The target is a PqqD family protein from Alphaproteobacteria. The site is a largely hydrophobic patch of beta strands and an adjoining loop, and the binder is an antibody Fv made of heavy and light variable domains.

Target sequence: MIIATQIEDTAVISRKPTLIAADVADEAILLDVDSGYFFQLNKTAARIWNLVEEPSTLSDLYVQLEKVFAVDAATCRREAAEFVVQMRDRGLLVIDESA

Starting design: VH: QVQLVQSGAEVKKPGASVKVSCKAFGYNFNYNVVHWVRQAPGQGLEWVGWILPVVGWKNYAQKFQGRVTMTRDTSISTAYMELSRLRSDDTAVYYCARVRFGDNYLDIWGQGTMVTVSS VL: DIQMTQSPSSVSASVGDRVTIACRASESIGNNLNWYQQRPGKAPQLLIYAASNLQSGVPSRFSGSGSGTDFTLTINSLQPEDFATYYCQQLGVLSSTFGGGTKLEIK

Modelled complex:
């Protein structure tokens, strides 16, 4: 049995502190000053990035994303969670589940 | 064809400024970093700095802080390096070179621009 | 800043020889080490990136190895066009440093 790792809705999502960012249209460009890597965020990832300028719970993030995207709530939440996990795995976001 | 084409040779007097251009062809100029590297006659390579065209982020080698300015015009895919208060030891070939977004090596180089500073 | 020490400063060799050029970083740089070839009067050209990856179009007689602080460029069976100056480089966001160069001359 594969143990599924899922982010709790109460998890706090925040930016990795060594990243600097700029918006380019509805996308974003990031630089990690520690590693020297550049990243390009697509429209959805850039939206998530902008919504966590201050730390935010995953549930609050869902609420904000559902206001912006014209898709059903289940699809929005699933895709948002996938992007949050991908962004953490790329070293762009920090997920704190200790609350 | 991917290439970088630089402006022609310059002869300057001490105290003047020089502005070298670097025009990009065949790739997305906005999303690739432009580095500047110089080489004095008979000497090795010396890094000057970089600029990311899409957002104008830049960083300069400490030696050149206060004398170098890197700019770009994204509408014509051209990067610029301006060096002010020239001295005779600024005589060098100045190269622009590309780092592709996400990479950390200079994969395409311009042909170089000779800048001669003499009285 | 990271210092890059390259040795030897020059090498005399014959066509067909094997040549090894060393590059040492003043602190660990992982595999963040590039090699460039510069022929007289020409711009440098990328040879190897990330210590050991051959750039497209570079002959297989060139190879790179090493990690951390000690790196090596090897040229197997030198050809006439290989007589040039070789530079190692560490490229960072805050600074970049080239080695002093190794001039490879025909004996």
């Amino acid at each position: 049995m594969i143990i599924a790792t899922q982010i709790e809705d109460t998890a706090v999502i925040s930016r990795k502190p060594t990243l600097i960012a700029a918006d380019v249209a509805d996308e974003a460009i990031l630089l990690d000053v520690d590693s020297g890597y550049f990243f390009q965020l697509n429209k959805t990832a850039a939206r998530i990035w902008n919504l966590v300028e201050e730390p935010s719970t995953l549930s609050d993030l869902y609420v904000q994303l559902e206001k912006v995207f014209a898709v059903d709530a289940a699809t929005c939440r699933r895709e948002a969670a996938e992007f949050v996990v991908q962004m953490r795995d790329r070293g762009l976001l920090v997920i704190d589940e200790s609350a | 064809q991917v290439q970088l084409v630089q402006s022609g040779a310059e002869v300057k007097k001490p105290g003047a400024s020089v502005k070298v251009s670097c025009k990009a062809f065949g790739y997305n100029f906005n999303y690739n970093v432009v580095h500047w590297v110089r080489q004095a006659p008979g000497q090795g390579l010396e890094w000057v700095g970089w600029i990311l065209p899409v957002v104008g982020w830049k960083n300069y080698a400490q030696k050149f802080q206060g004398r170098v300015t890197m700019t770009r015009d994204t509408s014509i895919s051209t990067a610029y390096m301006e060096l002010s208060r020239l001295r005779s030891d600024d005589t060098a070939v100045y190269y622009c070179a590309r780092v592709r977004f996400g990479d950390n090596y200079l994969d395409i180089w311009g042909q170089g621009t000779m800048v001669t500073v003499s009285s | 800043d990271i210092q890059m020490t390259q040795s030897p400063s020059s090498v005399s060799a014959s066509v067909g020889d094997r040549v090894t050029i060393a590059c040492r970083a003043s602190e660990s740089i992982g595999n963040n080490l590039n090699w460039y070839q510069q022929r007289p009067g020409k711009a440098p050209q990328l040879l190897i990136y990330a210590a050991s990856n051959l750039q497209s179009g570079v002959p297989s007689r060139f190879s790179g190895s090493g990690s951390g602080t000690d790196f090596t460029l090897t040229i197997n069976s030198l050809q006439p066009e290989d007589f040039a100056t070789y530079y190692c480089q560490q490229l960072g966001v805050l600074s970049s440093t080239f080695g002093g160069g190794t001039k490879l001359e025909i004996k």

Every structure and outcome here is computed, and none comes from a binding experiment. Residues are numbered sequentially along each chain, not by an antibody scheme, and the binder's are marked heavy or light.

In the starting model, heavy V33, W50, L52, W57 and F101 gather around target F38, while light V93 rests against target L31 and G36. Each step makes one or two replacements in the parent sequence, meaning the best design so far, and only an improvement is carried forward.

Step 1. Heavy F101, in CDR-H3, lies against target I29, F38, F39 and Q40, while heavy G102 grazes target Y37 and F38. What happens with heavy F101I and G102F together?

Result: Predicted binding is about the same, and the parent sequence stays. The isoleucine keeps target I29 and F38, and the new phenylalanine covers F38, F39 and Q40. The ring seems to take over part of its neighbour's former job, with little net gain.

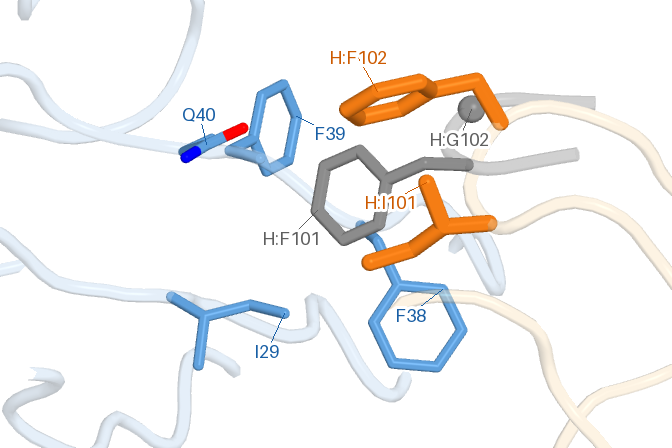
Heavy F101I and G102F, with old side chains in gray, new ones in orange, and target I29, F38, F39 and Q40 in blue. In every panel, a dashed line is a polar contact in that particular model; the description keeps to bonds found in a majority of the models.

Step 2. Heavy W57, in CDR-H2, spreads across target I20, A21, A22, I29, L30, L31 and F38. How does heavy W57I fare alongside heavy F101W, which enlarges the ring lying on target I29 and F38 through Q40?

Result: The variant is predicted to bind more weakly and is dropped. It cannot be placed reliably on the target, so its contacts are unknown. Losing the broad tryptophan surface at heavy 57 is a plausible cause, though either replacement could contribute.

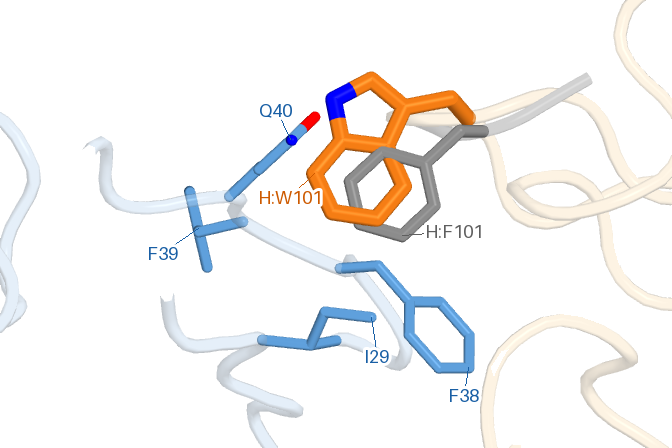
Heavy F101W beside target I29, F38, F39 and Q40.

Step 3. Heavy V33, in CDR-H1, shares target F38 with heavy F101. What follows from heavy V33Y combined with F101K?

Result: Weaker binding is predicted, with no dependable bound arrangement, and neither replacement is kept. Tyrosine may crowd target F38, or lysine may bring a charge onto a nonpolar surface; the pair does not separate these possibilities.

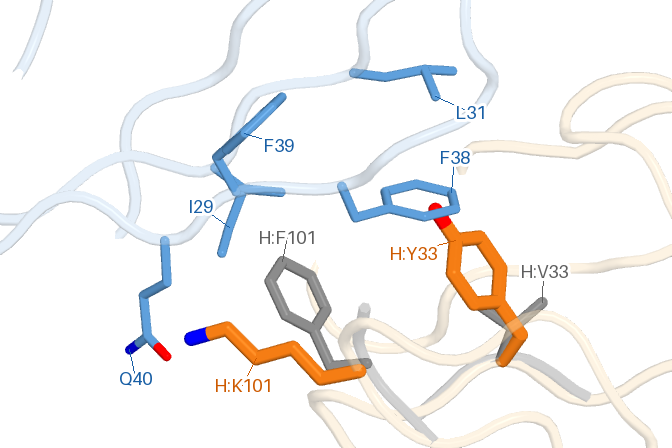
Heavy V33Y and F101K, overlaid on the parent's pose, with target I29, L31, F38, F39 and Q40.

Step 4. Heavy V54, in CDR-H2, touches target V24. What does heavy V54L, one carbon larger, do there?

Result: This design is predicted to bind more weakly, so valine stays. Its position on the target is uncertain, and no contact explains the loss. Both residues are hydrophobic, which suggests that the shorter, beta-branched shape of valine matters.

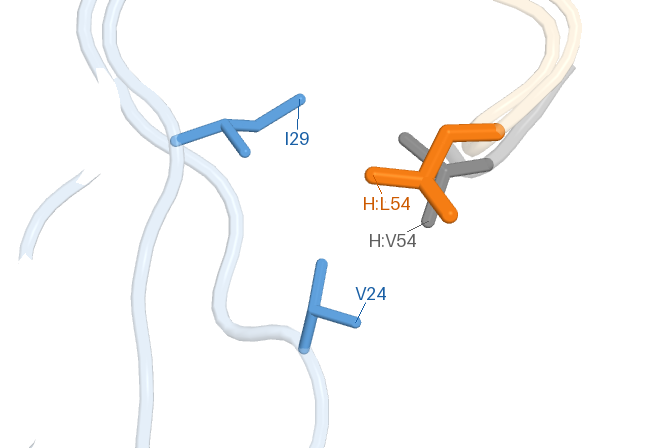
Heavy V54L near target V24 and I29.

Step 5. Heavy Y31, in CDR-H1, leans on target I29 and Q40. What is the effect of heavy Y31D, which trades the ring for a short acid?

Result: Modelled binding hardly changes, and tyrosine is retained. The aspartate hydrogen-bonds to target Q40, and heavy G102 gains a backbone hydrogen bond with target F38, but heavy W57 loses its packing against target I29, L31 and F38. The polar gains may roughly offset the lost packing.

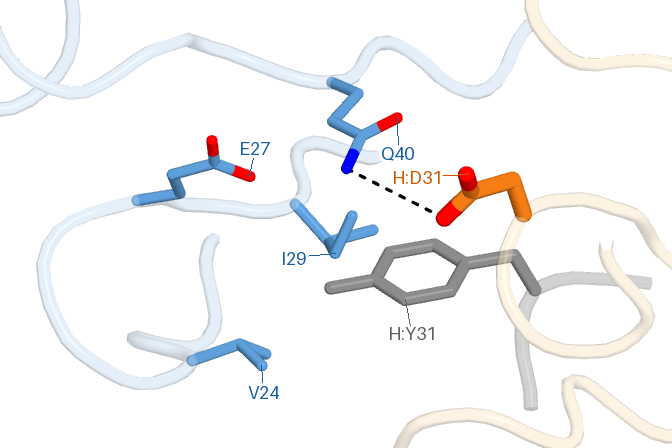
Heavy Y31D with target V24, E27, I29 and Q40.

Step 6. Heavy V33 meets target F38, and heavy V55 meets target A22. How does the design respond when both grow, through heavy V33I and V55W?

Result: The pair is predicted to bind more weakly and is set aside. No trustworthy complex emerges. Tryptophan is much the larger change and may not fit beside target A22, but the isoleucine cannot be cleared of blame.

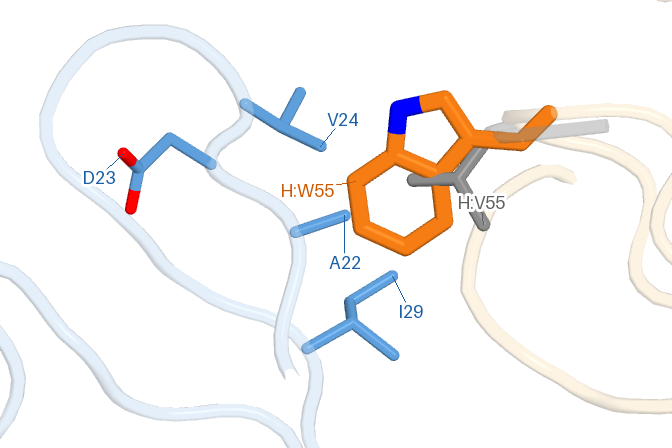
Heavy V55W next to target A22, D23, V24 and I29.

Step 7. What if heavy Y31L and V54L put leucines in place of both the tyrosine on target I29 and Q40 and the valine on target V24?

Result: The computed binding is weaker, the docking is unclear, and the parent sequence stands. Heavy V54L is unfavorable alone in step 4 and could account for this, so little can be concluded about leucine at heavy 31.

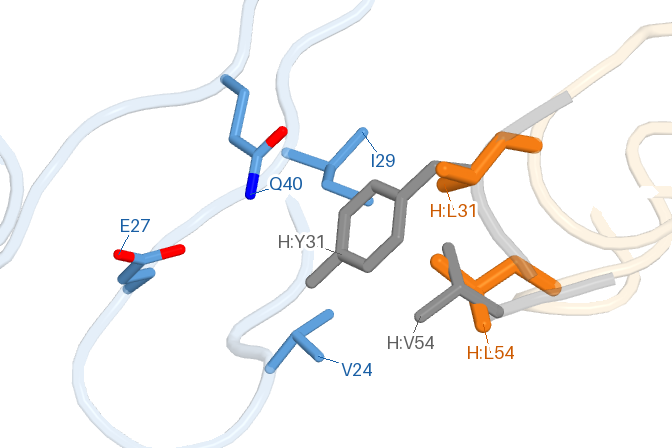
Heavy Y31L and V54L with target V24, E27, I29 and Q40.

Step 8. Light V93, in CDR-L3, contacts target L31 and G36, while heavy F101 covers target I29 and F38 through Q40. What comes of heavy F101L with light V93L?

Result: The variant is predicted to bind about as well as the parent sequence and is not adopted. Heavy L101 holds only target F38, light L93 reaches target L31 and V33, and heavy G102 forms a backbone hydrogen bond with target F38. These additions may make up for the smaller footprint at heavy 101.

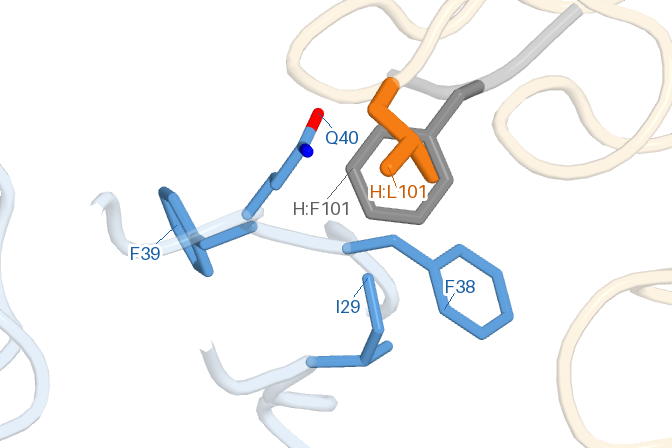
Heavy F101L with target I29, F38, F39 and Q40.

Step 9. Heavy G102 only brushes target Y37 and F38, and light V93 sits against target L31 and G36. How do the larger side chains of heavy G102M and light V93Y affect the design?

Result: Together they give weaker predicted binding and are discarded. The model settles on no clear complex. Since heavy 102 accepts phenylalanine in step 1 and light 93 accepts leucine in step 8, a simple ban on growth at either position does not explain the loss.

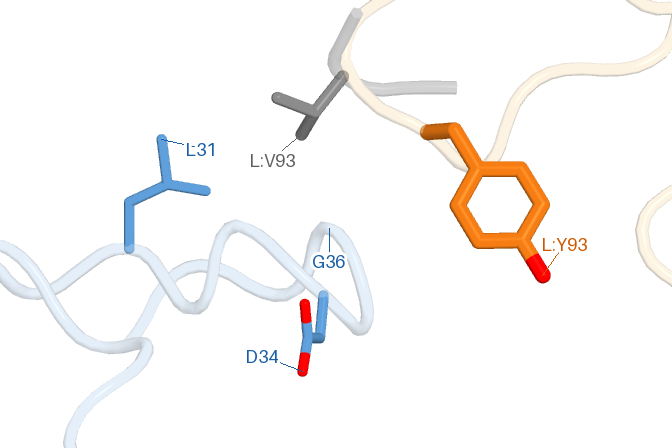
Light V93Y, overlaid on the parent's pose, with target L31, D34 and G36.

Step 10. Light N31, in CDR-L1, has no consistent contact with the target. What does the positive charge of light N31K bring?

Result: Predicted binding is essentially unchanged, and asparagine remains. The lysine finds no steady partner either, probably because it sits too far from the target.

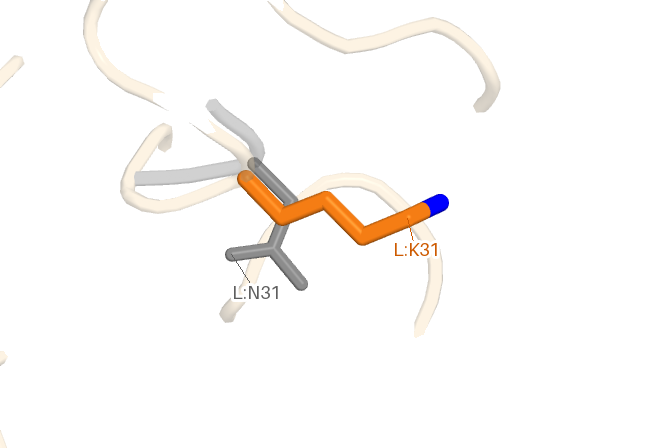
Light N31K, with no target residue close enough to draw.

Step 11. Heavy W57 spans target I20 through A22, I29 through L31, and F38. What happens when heavy W57M alone puts a flexible hydrophobic chain there?

Result: The methionine variant is predicted to bind more weakly, with no reliable placement, so tryptophan stays. Read with step 2, this suggests that the strands need a wide, flat ring across them and that hydrophobicity alone is insufficient.

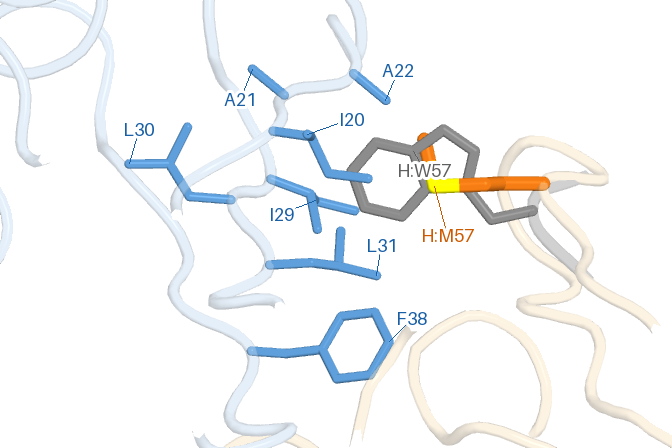
Heavy W57M with target I20, A21, A22, I29, L30, L31 and F38.

Step 12. Neither heavy N104 in CDR-H3 nor light L94 in CDR-L3 touches the target consistently. What is the effect of heavy N104I with light L94Y?

Result: This design is predicted to bind more tightly and becomes the parent sequence. Heavy I104 settles against target Y37 and light Y94 against target V33. In addition, heavy W50 now reaches target L31, and light V93 reaches target V33. The likely benefit is a wider hydrophobic interface with its centre intact, though neither replacement can take the credit alone.

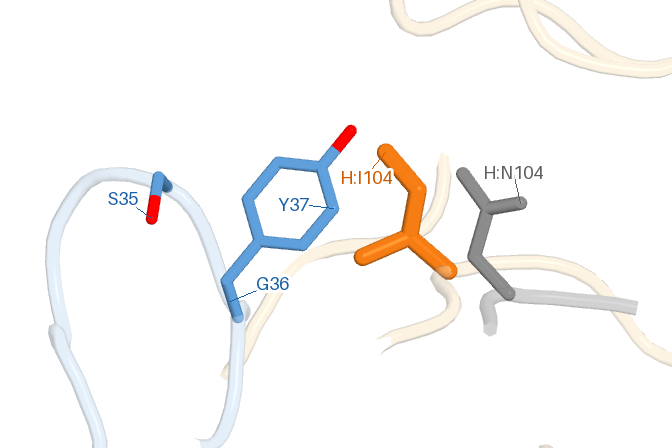
Heavy N104I beside target S35, G36 and Y37.

Step 13. Heavy D103, next to the new isoleucine, has no stable partner on the target. How does heavy D103V fare?

Result: Tighter binding is predicted, and the valine is carried forward. It only skims target Y37, but neighbouring heavy G102 gains a backbone-to-backbone hydrogen bond with target F38. Valine favors extended backbones and may help the loop pair with the target strand. Removing a charge may also make this stretch easier to bury.

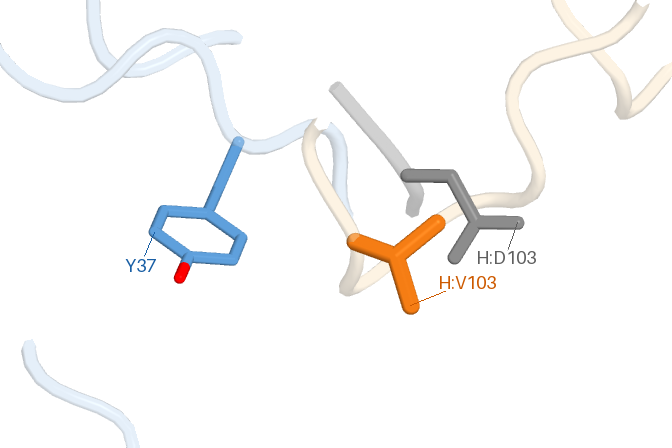
Heavy D103V near target Y37.

Step 14. Heavy Y31 still rests on target I29 and Q40. What does heavy Y31P do to the updated parent sequence?

Result: The variant is predicted to bind far more weakly and is rejected; its bound position is unresolved. Aspartate is tolerated here in step 5, albeit in an earlier parent, so losing the aromatic ring is probably not the whole cause. Proline restricts the backbone and lacks an amide hydrogen, which may distort CDR-H1.

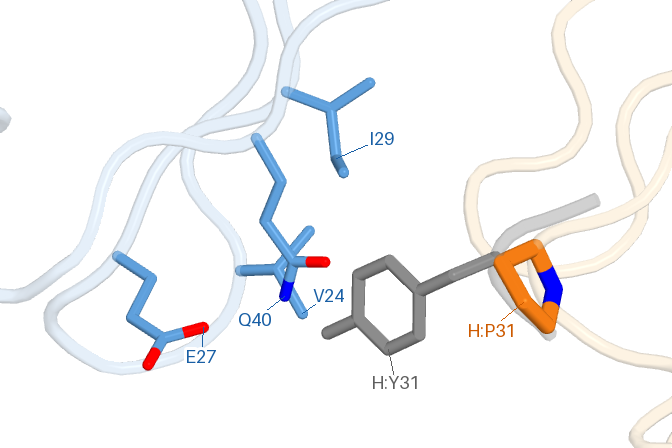
Heavy Y31P with target V24, E27, I29 and Q40.

Step 15. Heavy G102 now pairs its backbone with that of target F38. What happens when heavy G102R adds a long, positively charged side chain?

Result: Modelled binding is much weaker, without a credible complex, and glycine stays. Arginine may disturb the backbone pairing or be repelled by nearby target R90. Size alone is a doubtful explanation, because phenylalanine fits here in step 1, although within a different loop sequence.

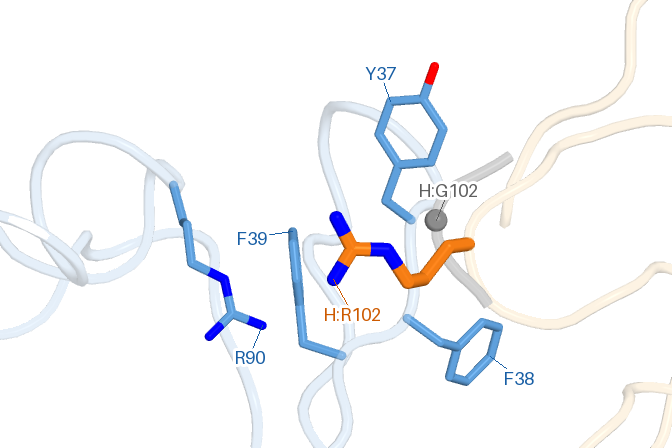
Heavy G102R with target Y37, F38, F39 and R90.

Step 16. Heavy F101 covers target I29 and F38 through Q40, while heavy V103 lightly touches target Y37. What follows from heavy F101L with V103P?

Result: The pair is predicted to bind far more weakly, and neither is kept. The leucine makes only glancing contact with target F38, as does the proline with target Y37, so the ring's broad packing is gone. Because heavy F101L is tolerated in step 8, the proline or the changed loop context probably contributes.

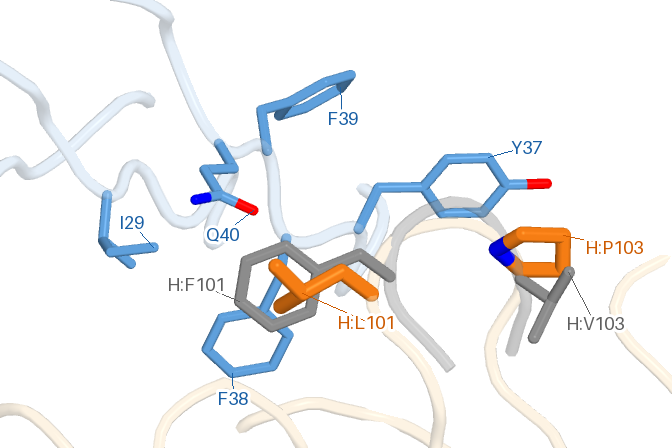
Heavy F101L and V103P with target I29, Y37, F38, F39 and Q40.

Step 17. Heavy W50, in CDR-H2, presses against target L31 and F38. How does the design respond to heavy W50L?

Result: Predicted binding weakens sharply, so tryptophan is retained. The binder has no well-defined position from which to read contacts. Leucine is probably too small to bridge those target residues, and the ring may also support nearby binder side chains.

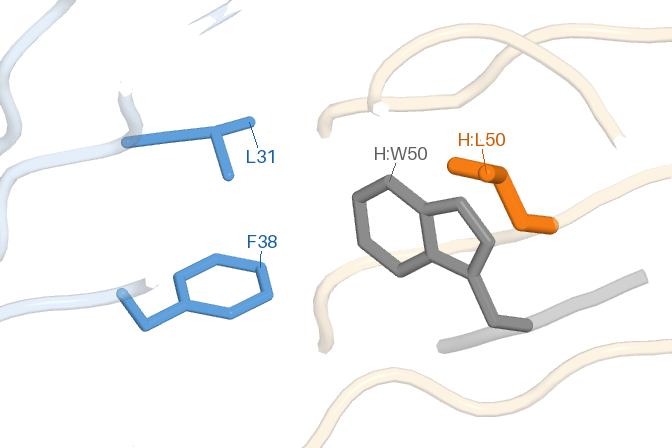
Heavy W50L beside target L31 and F38.

Step 18. Heavy V99, near the base of CDR-H3, makes no lasting contact with the target. What does the longer, polar side chain of heavy V99Q do?

Result: The variant is predicted to bind more tightly and becomes the parent sequence. Glutamine hydrogen-bonds to the backbone of target G36 and lies against target F38, while heavy W57 gives up its contact with that ring. The extra reach appears to give the amide a polar partner within a mostly nonpolar site, outweighing the lost contact.

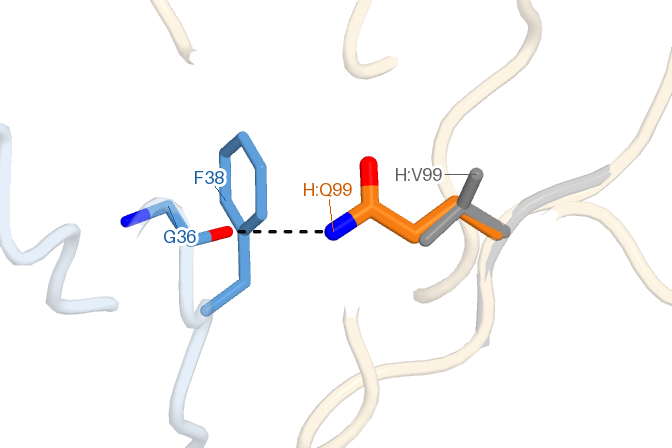
Heavy V99Q with target G36 and F38.

The best design overall is the one from step 18, carrying heavy V99Q, D103V and N104I with light L94Y. It is predicted to bind far more tightly than the starting design, although confidence in its modelled interface is only moderate.

Final design: VH: QVQLVQSGAEVKKPGASVKVSCKAFGYNFNYNVVHWVRQAPGQGLEWVGWILPVVGWKNYAQKFQGRVTMTRDTSISTAYMELSRLRSDDTAVYYCARQRFGVIYLDIWGQGTMVTVSS VL: DIQMTQSPSSVSASVGDRVTIACRASESIGNNLNWYQQRPGKAPQLLIYAASNLQSGVPSRFSGSGSGTDFTLTINSLQPEDFATYYCQQLGVYSSTFGGGTKLEIK

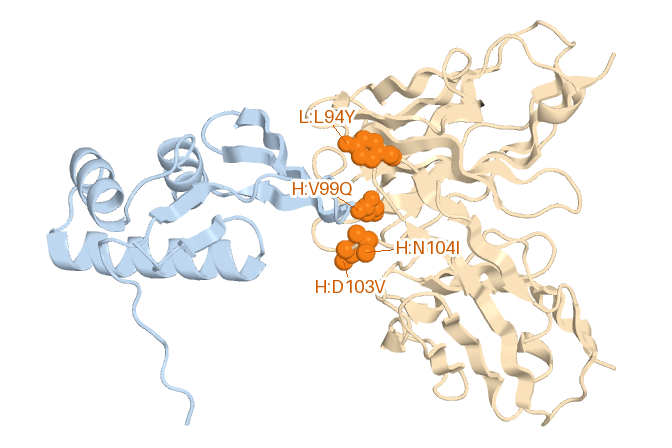
The whole final complex, with the target in pale blue, the binder in pale orange, and side chains that differ from the start as orange spheres.

Against this target, the predictions favor an aromatic core laid over the strands. Heavy W50 covers target L31 and F38, heavy W57 spans target I20 through A22 along with I29 and L31, and heavy F101 covers target I29 and F38 through Q40. The evidence is strongest for the tryptophans, since each is replaced alone; heavy 101 accepts smaller hydrophobic residues in some pairings, without gain. Compact heavy V33, L52 and V54 complete the packing, and heavy 31 can meet target Q40 with either tyrosine or aspartate.

Around that core, the predicted gains come from positions that start without steady contacts. They favor glutamine at heavy 99 to reach the backbone of target G36, and valine at heavy 103 beside a glycine that pairs with the backbone of target F38. They also favor isoleucine at heavy 104 together with tyrosine at light 94, extending the packing to target Y37 and V33.

The predictions argue against shrinking either tryptophan, lengthening heavy V54 to leucine, or placing proline at heavy 31 or arginine at heavy 102. Larger residues at heavy 33 and 55, lysine at heavy 101, proline at heavy 103 and tyrosine at light 93 also deserve caution, though each appears only in a pair and its own effect remains uncertain.